Engineer: The binder covers a pocket and the neighbouring helices and loops on D-glycero-beta-D-manno-heptose 1-phosphate adenylyltransferase.

The target sequence is MKYKKLLSLNDLNQVTRTLKLKSSSNKIVFTNGCFDIIHAGHVQYLEDAKQLGDILIVAVNSDESIQRIKGTSRPIICQEHRISVLNALNMIDYLIMFDTDTPIPIIESIQPDIHVKGGDYTEDELPESTIIREYGGSIKILPLVPDLSTSKIIEKIIKISQ

The starting 87-residue minibinder is MESIEEIAKRGLKLLVEARKKGERYSPENRAKYEKIARELIEAGKRELGEDSPIVVKVEKALRTEKKGAERVFRFLLAYVMQAKSDI

Predicted complex (target, then binder):
């Protein structure tokens, strides 16, 4: 199955360069994540990210990268199915999948104007902050929806099945 | 014992405070950063394993890079925080 929004790094670079040539004021927003069991909190986060600029690019962890980071019980939803759901979301303009532990290679290549992270970070805590400062980009930390998480969904399912 | 997250935040706090004062990489500050970075590597070895790719990578960075301690703080903190992230 071909997903219209899912691009290689080379194609993504070409698209972003073309968009910048059409209007130098276009703001490219970038975020990354697993999006394993997509929920309304993820949708709100992505909508908030899109509102920061004109083009939202979402980098999605592969199954193998999630297993390294979160352990062998994750992901619950395989990468093809996670991409399928994300591809249908109106606020997402482009998707890219990555196997590395961080999105740094993608960030170095496309140099997004705004890098978005969710949660309780400070800007200085991010490994990518140095690279983003070097090319003049900015970082935005968005709050997450307080009572909604993939972990709480899993916990509730486990409790119900007992 | 302090977690990876607690040690890394302590190290980053010192770096940020030193930059605000213009006291970056004095010999005294460098020694403090390297001490915390070695504590953090030991915590990483305990919690992630001695052969963990991220631990091996940051330990090499500490030996070979001018700002190696900062790389240890940022990369181990980001790795642990990604594991906890809901995004």
């Amino acid at each position: 199955m071909k997903y219209k929004k899912l691009l290689s790094l080379n194609d993504l670079n070409q698209v972003t360069r073309t968009l910048k040539l059409k209007s130098s004021s276009n703001k490219i927003v970038f975020t990354n994540g697993c999006f394993d069991i997509i929920h309304a909190g993820h949708v709100q986060y992505l909508e908030d990210a899109k509102q920061l600029g004109d083009i939202l690019i979402v980098a999605v962890n592969s199954d193998e990268s999630i297993q390294r980071i979160k352990g062998t019980s994750r992901p619950i939803i395989c990468q093809e199915h996670r991409i399928s759901v994300l591809n249908a979301l109106n606020m997402i303009d482009y998707l890219i999948m990555f196997d590395t532990d961080t999105p740094i290679p993608i960030i170095e290549s496309i140099q997004p104007d705004i890098h978005v992270k969710g949660g309780d970070y400070t800007e200085d805590e991010l490994p990518e902050s140095t690279i983003i400062r070097e090319y003049g980009g900015s970082i935005k930390i968005l709050p997450l929806v307080p009572d909604l998480s993939t972990s709480k969904i899993i916990e509730k399912i486990i409790k119900i099945s007992q | 014992m302090e977690s990876i997250e607690e040690i890394a935040k302590r190290g980053l706090k010192l770096l940020v405070e030193a930059r605000k004062k213009g006291e970056r990489y004095s010999p005294e500050n460098r020694a403090k950063y390297e001490k915390i970075a070695r504590e953090l590597i030991e915590a990483g070895k305990r919690e992630l394993g001695e052969d963990s790719p991220i631990v091996v990578k940051v330990e090499k960075a500490l030996r070979t890079e001018k700002k190696g301690a900062e790389r240890v703080f940022r990369f181990l903190l980001a790795y642990v925080m990604q594991a906890k992230s809901d995004i």

How does it sit?

Analyst: Its fourth helix runs past target I69, Y121 and P127, its tail enters the pocket near target F35 and H42, and its first helix lies beside target E125. All structures and binding changes here are computed, with no measurement to confirm them. Each mutant is compared with the parent, the best design so far.

Engineer: Is A to P at position 78, with D to P at 86, harmful or helpful?

Analyst: Very harmful, the prediction says, and no reliable complex emerges. Binder A78 rests against target P127, while the tail's D86 hydrogen-bonds to target H39, H42 and T150. Proline could kink the helix or spoil those bonds.

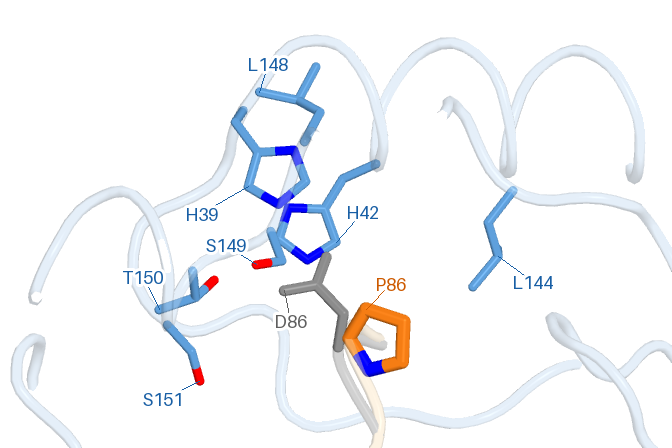
D to P at binder position 86 near target H39, H42 and T150, with the old side chain gray, the new orange and target residues blue. Dashes in these pictures mark polar contacts in a single prediction; a bond that most other predictions lack is treated as absent in the text.

Engineer: How would binding shift with E to N at position 70 and I to S at 87?

Analyst: It would likely weaken sharply, and the binder's placement becomes uncertain. Binder E70 only grazes target T130, but terminal I87 nestles against target F35, Y45 and L144. Losing that hydrophobic filling is the likelier cause.

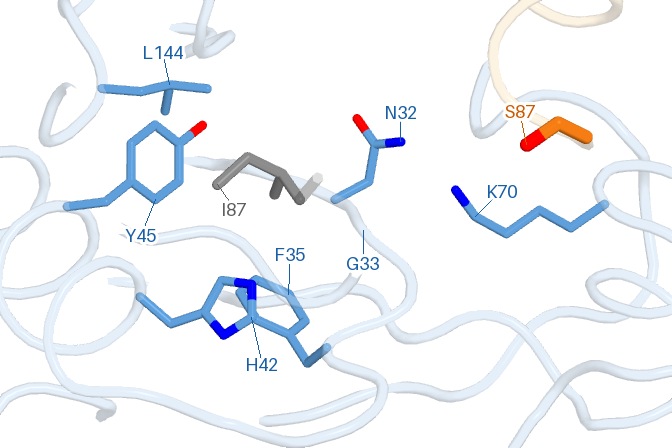
I to S at position 87, overlaid on the parent's pose, near target F35, Y45 and L144.

Engineer: Classify Y to F at position 79: affinity-enhancing, affinity-reducing or neutral?

Analyst: Predicted affinity-enhancing, so it becomes the parent. This fourth-helix residue gives up a hydrogen bond to the target's R68 backbone and settles against target I69 and D101, while binder F75 gains contact with target T102. A snug ring seems worth more here than the hydroxyl.

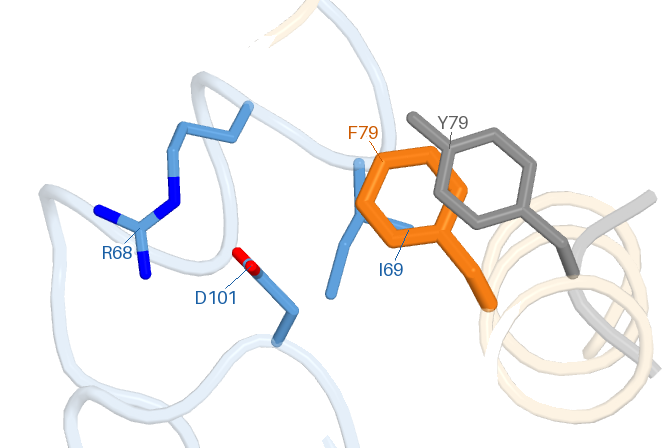
Y to F at position 79, beside target R68, I69 and D101.

Engineer: True or false: M to Q at position 81 strengthens binding.

Analyst: True in the prediction, and it carries forward. On the same helix, methionine touches target Y121 and P127. Glutamine keeps the Y121 contact and hydrogen-bonds to target K117, probably offering that charged group a partner at a similar reach.

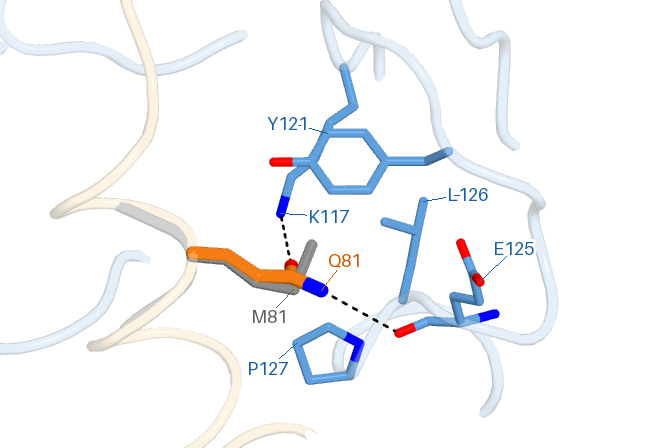
M to Q at position 81, near target K117, Y121 and P127.

Engineer: What does R to W at position 74 do to affinity?

Analyst: Lowers it, as modelled. Binder R74 hydrogen-bonds to target T130 and the P127 backbone, and lies along I131. Tryptophan merely leans on P127 and T130, and binder R19 loses its salt bridge to target E134. The rigid bulk may fit poorly.

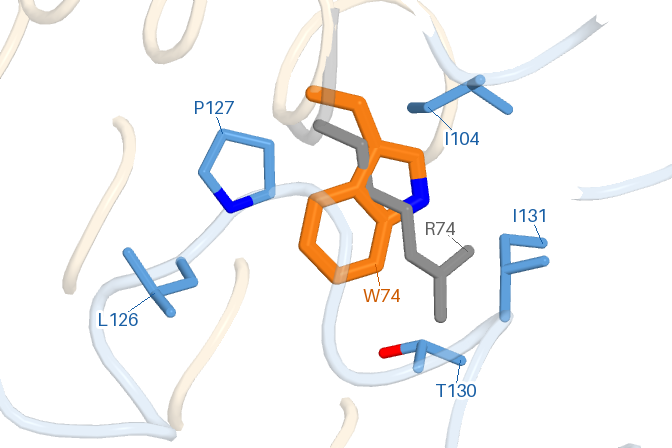
R to W at position 74, near target P127, T130 and I131.

Engineer: Is F to N at position 75 harmful or helpful?

Analyst: Severely harmful, by prediction. Binder F75 covers target T102, I104 and P105, a largely nonpolar patch that the small, polar asparagine hardly reaches. The first helix gains contacts, but binder Q81 and D86 lose their bonds to target K117 and H39.

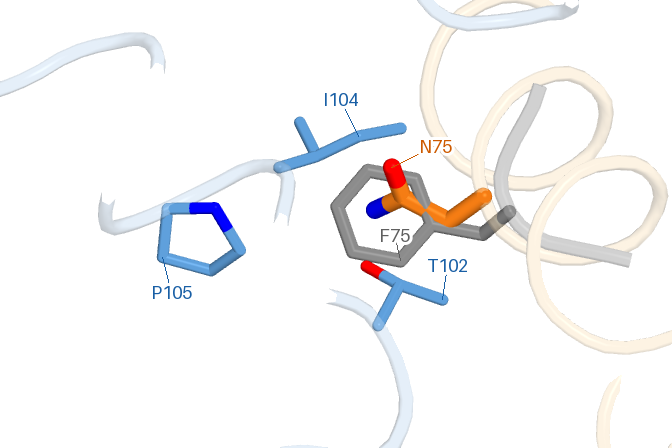
F to N at position 75, facing target T102, I104 and P105.

Engineer: How would binding shift with P to E at position 53, S to Q at 85 and I to Y at 87?

Analyst: It would probably fall steeply, with no dependable docking. Binder P53, on the third helix, skims target R68 and D101, and the S85 backbone bonds to target K70. Larger tail residues may crowd the pocket, but no single substitution can be blamed.

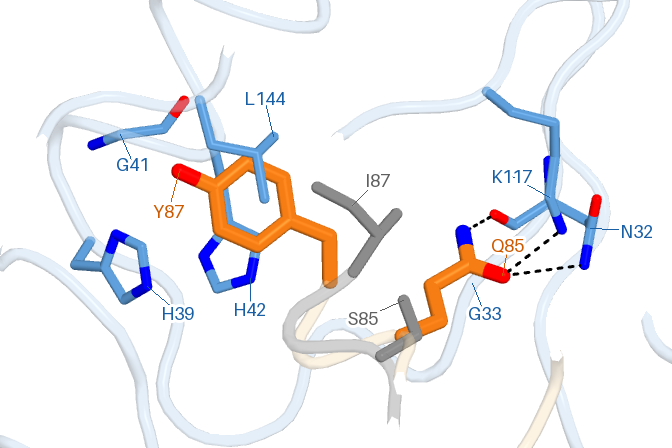
I to Y at position 87 and S to Q at 85, near target H42, K117 and L144.

Engineer: How do you classify R to K at position 74 with F to Y at 75?

Analyst: As affinity-enhancing in the model, and both are kept. Lysine stays against target P127 without arginine's hydrogen bonds, and tyrosine still covers target T102 and I104, though not P105. The contacts don't explain the gain.

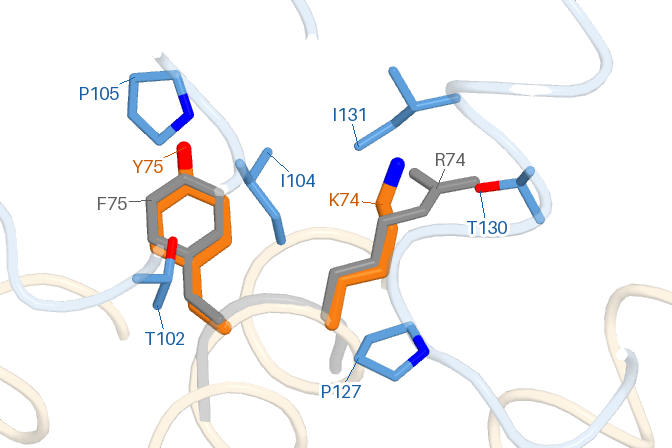
R to K at position 74 and F to Y at 75, near target T102, I104 and P127.

Engineer: True or false: K to N at position 67 with Q to Y at 82 strengthens binding.

Analyst: False; predicted binding gets much weaker. Binder loop position 67 stays off the target. Binder Q82 hydrogen-bonds to target N61 and the backbone of D101, and its own backbone bonds to K70. Tyrosine trades these for target T102, P103 and E128, apparently a poor exchange.

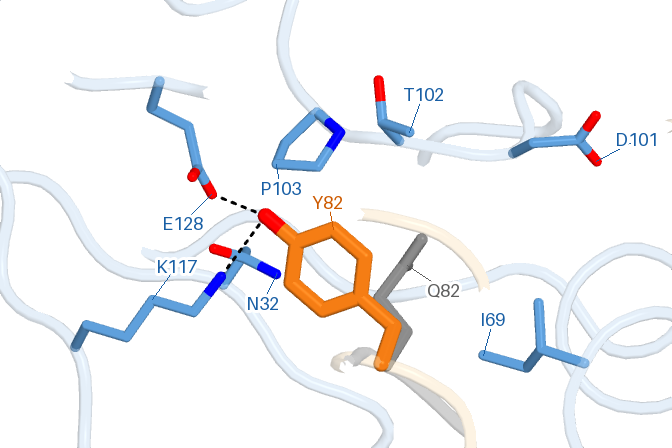
Q to Y at position 82, near target D101, T102, P103 and E128.

Engineer: What do K to E at position 9, Q to V at 81 and I to T at 87 do to affinity?

Analyst: Lower it greatly in the prediction, leaving no trustworthy pose. Any could contribute: the first reverses the charge paired with target E125, the second removes the partner for target K117, and the third makes the pocket residue smaller and more polar.

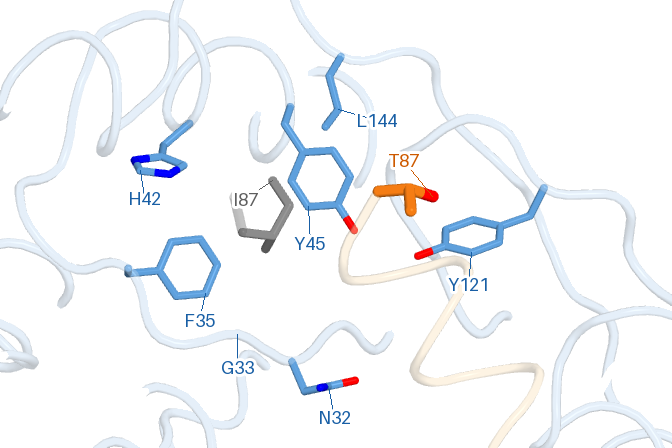
I to T at position 87, overlaid on the parent's pose, near target F35, Y45 and L144.

Engineer: Are R to L at position 30, S to M at 52 and A to S at 78 harmful or helpful?

Analyst: Helpful, the model suggests, and all join the parent. Binder position 30 remains clear of the target, and M52, in a loop, just brushes target R68. Binder S78 keeps alanine's contact with target P127 and hydrogen-bonds to T102, a plausible but unisolated source of the gain.

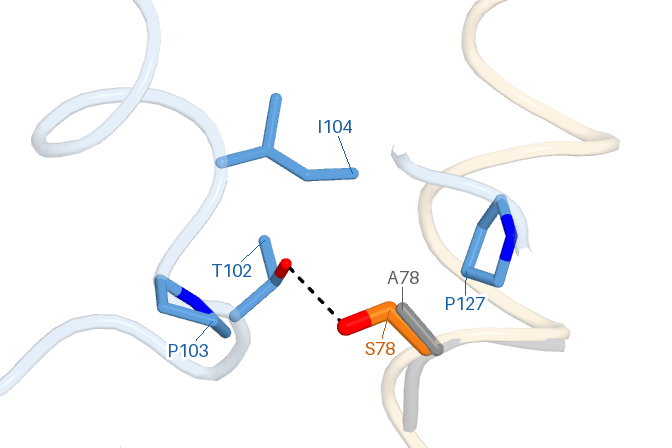
A to S at position 78, near target T102 and P127.

Engineer: How would binding shift with K to R at position 67?

Analyst: It would probably not shift, so the parent stands. The charge is preserved, and neither side chain makes lasting contact with the target.

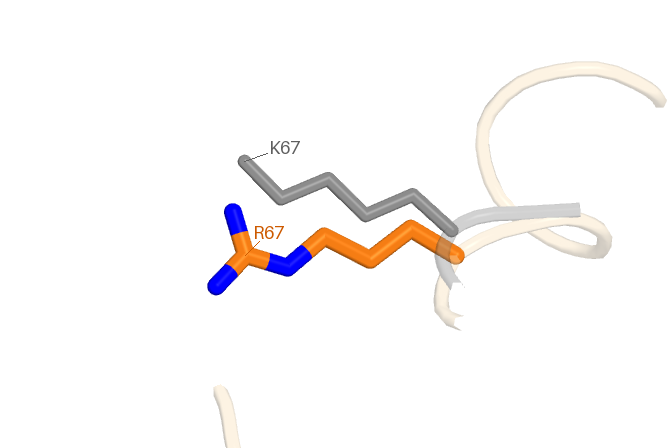
K to R at position 67, with no target residue close enough to draw.

Engineer: Classify R to D at position 19 with Q to E at 82.

Analyst: Predicted neutral, and not kept. On the first helix, position 19 loses faint contact with target T130 and E134. Binder E82 swaps glutamine's partners for a hydrogen bond to target N32 and a salt bridge to K117, but binder Q81 and S78 lose their bonds to K117 and T102. Gains and losses may cancel.

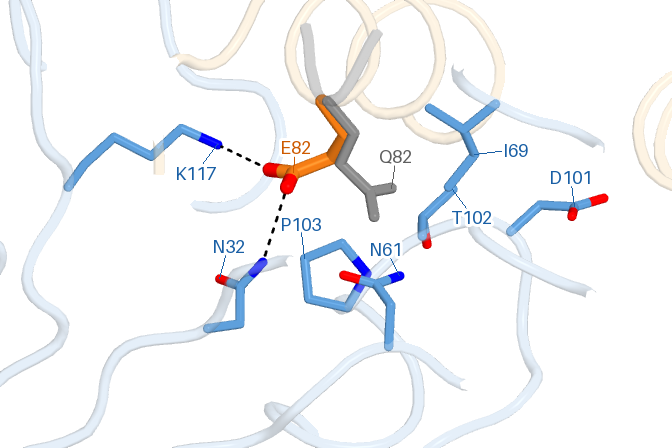
Q to E at position 82, near target N32, N61 and K117.

Engineer: True or false: Y to D at position 75 with Q to E at 82 strengthens binding.

Analyst: False; computed binding drops heavily. Binder E82 makes the same contacts as in the neutral mutant, which points to position 75. Aspartate, like asparagine, scarcely meets target T102 and I104, and binder K74 and S78 lose contact with target I131 and P127.

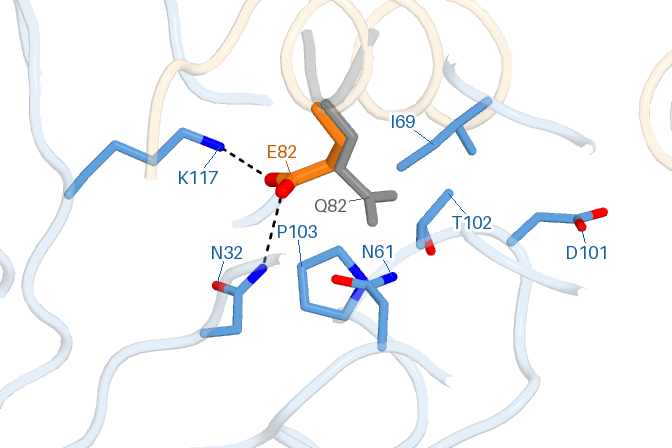
Q to E at position 82, among target N32, P103 and K117.

Engineer: What do S to V at position 78 and S to E at 85 do to affinity?

Analyst: Lower it, by prediction, despite new contacts. Valine reaches target I104 and E128 but cannot hydrogen-bond to T102. Binder E85 engages target K117 and Y121, while binder Q81 loses K117 and K9 loses contact with target E125. The newcomers may displace better interactions.

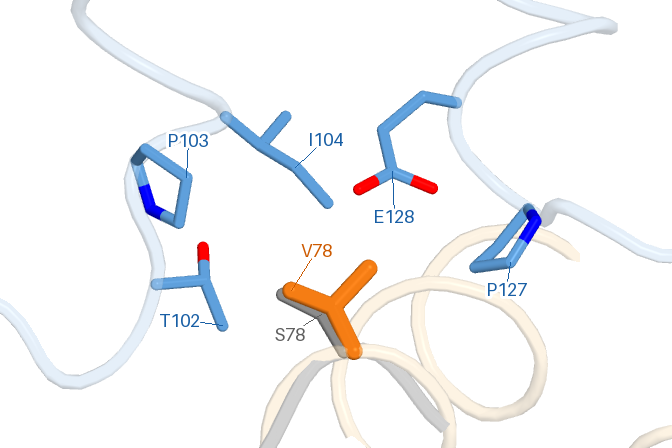
S to V at position 78, near target T102, I104, P127 and E128.

Engineer: Is M to N at position 52 with I to Q at 87 harmful or helpful?

Analyst: Predicted to be very harmful. Position 52 loses only a light touch on target R68. Binder Q87 retains the backbone bonds to target C34 and F35, but its side chain keeps only Y45, losing F35 and L144. The pocket seems to need hydrophobic filling too.

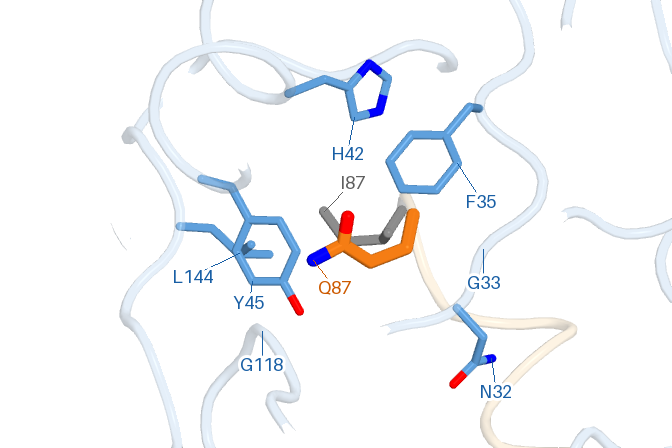
I to Q at position 87, near target F35, Y45 and L144.

Engineer: How would binding shift with R to I at position 19 and K to E at 57?

Analyst: It would probably strengthen, and both are kept. Isoleucine sits against target T130, which arginine only grazes, while third-helix position 57 stays off the target. Binder L12 gains contact with target E125, and binder K20 forms a salt bridge to target D124. The first helix may seat better, though neither substitution is isolated.

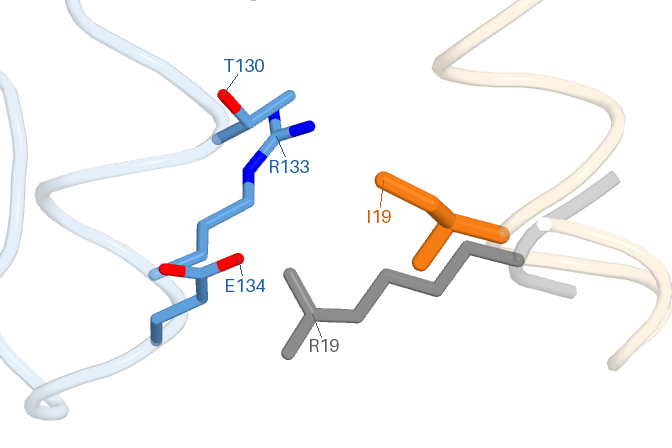
R to I at position 19, near target T130, R133 and E134.

Engineer: Which design is best overall?

Analyst: That last mutant, with a confidently modelled interface and predicted binding far better than the start.

Its sequence is MESIEEIAKRGLKLLVEAIKKGERYSPENLAKYEKIARELIEAGKRELGEDMPIVVEVEKALRTEKKGAERVFKYLLSFVQQAKSDI

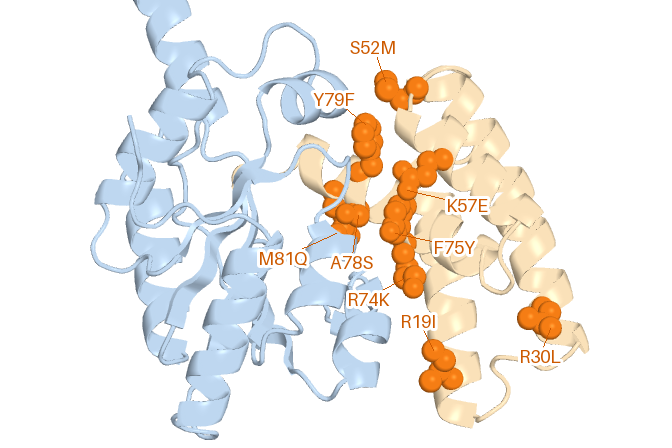
The final complex, target pale blue and binder pale orange, with side chains that differ from the start as orange spheres.

Engineer: What does this target want from a binder?

Analyst: The predictions favor a tail with D86 bonding near target H39 and T150, and I87 against target F35, Y45 and L144. Every mutant replacing either fares far worse, though always alongside other substitutions.

On the binder's fourth helix, they favor an aromatic ring at 75 over target T102 and I104, phenylalanine at 79 against target I69, and glutamine at 81 for target K117. Less certainly, they favor lysine at 74, serine at 78 and glutamine at 82, where glutamate seems tolerated. On the first helix, the best design sets I19 against target T130 and pairs K9 and K20 with target E125 and D124.

They disfavor small polar or acidic residues at 75, tryptophan at 74, and probably tyrosine at 82, proline at 78 or 86, and polar residues at 87. Extra contacts bring no assured gain when existing ones are displaced.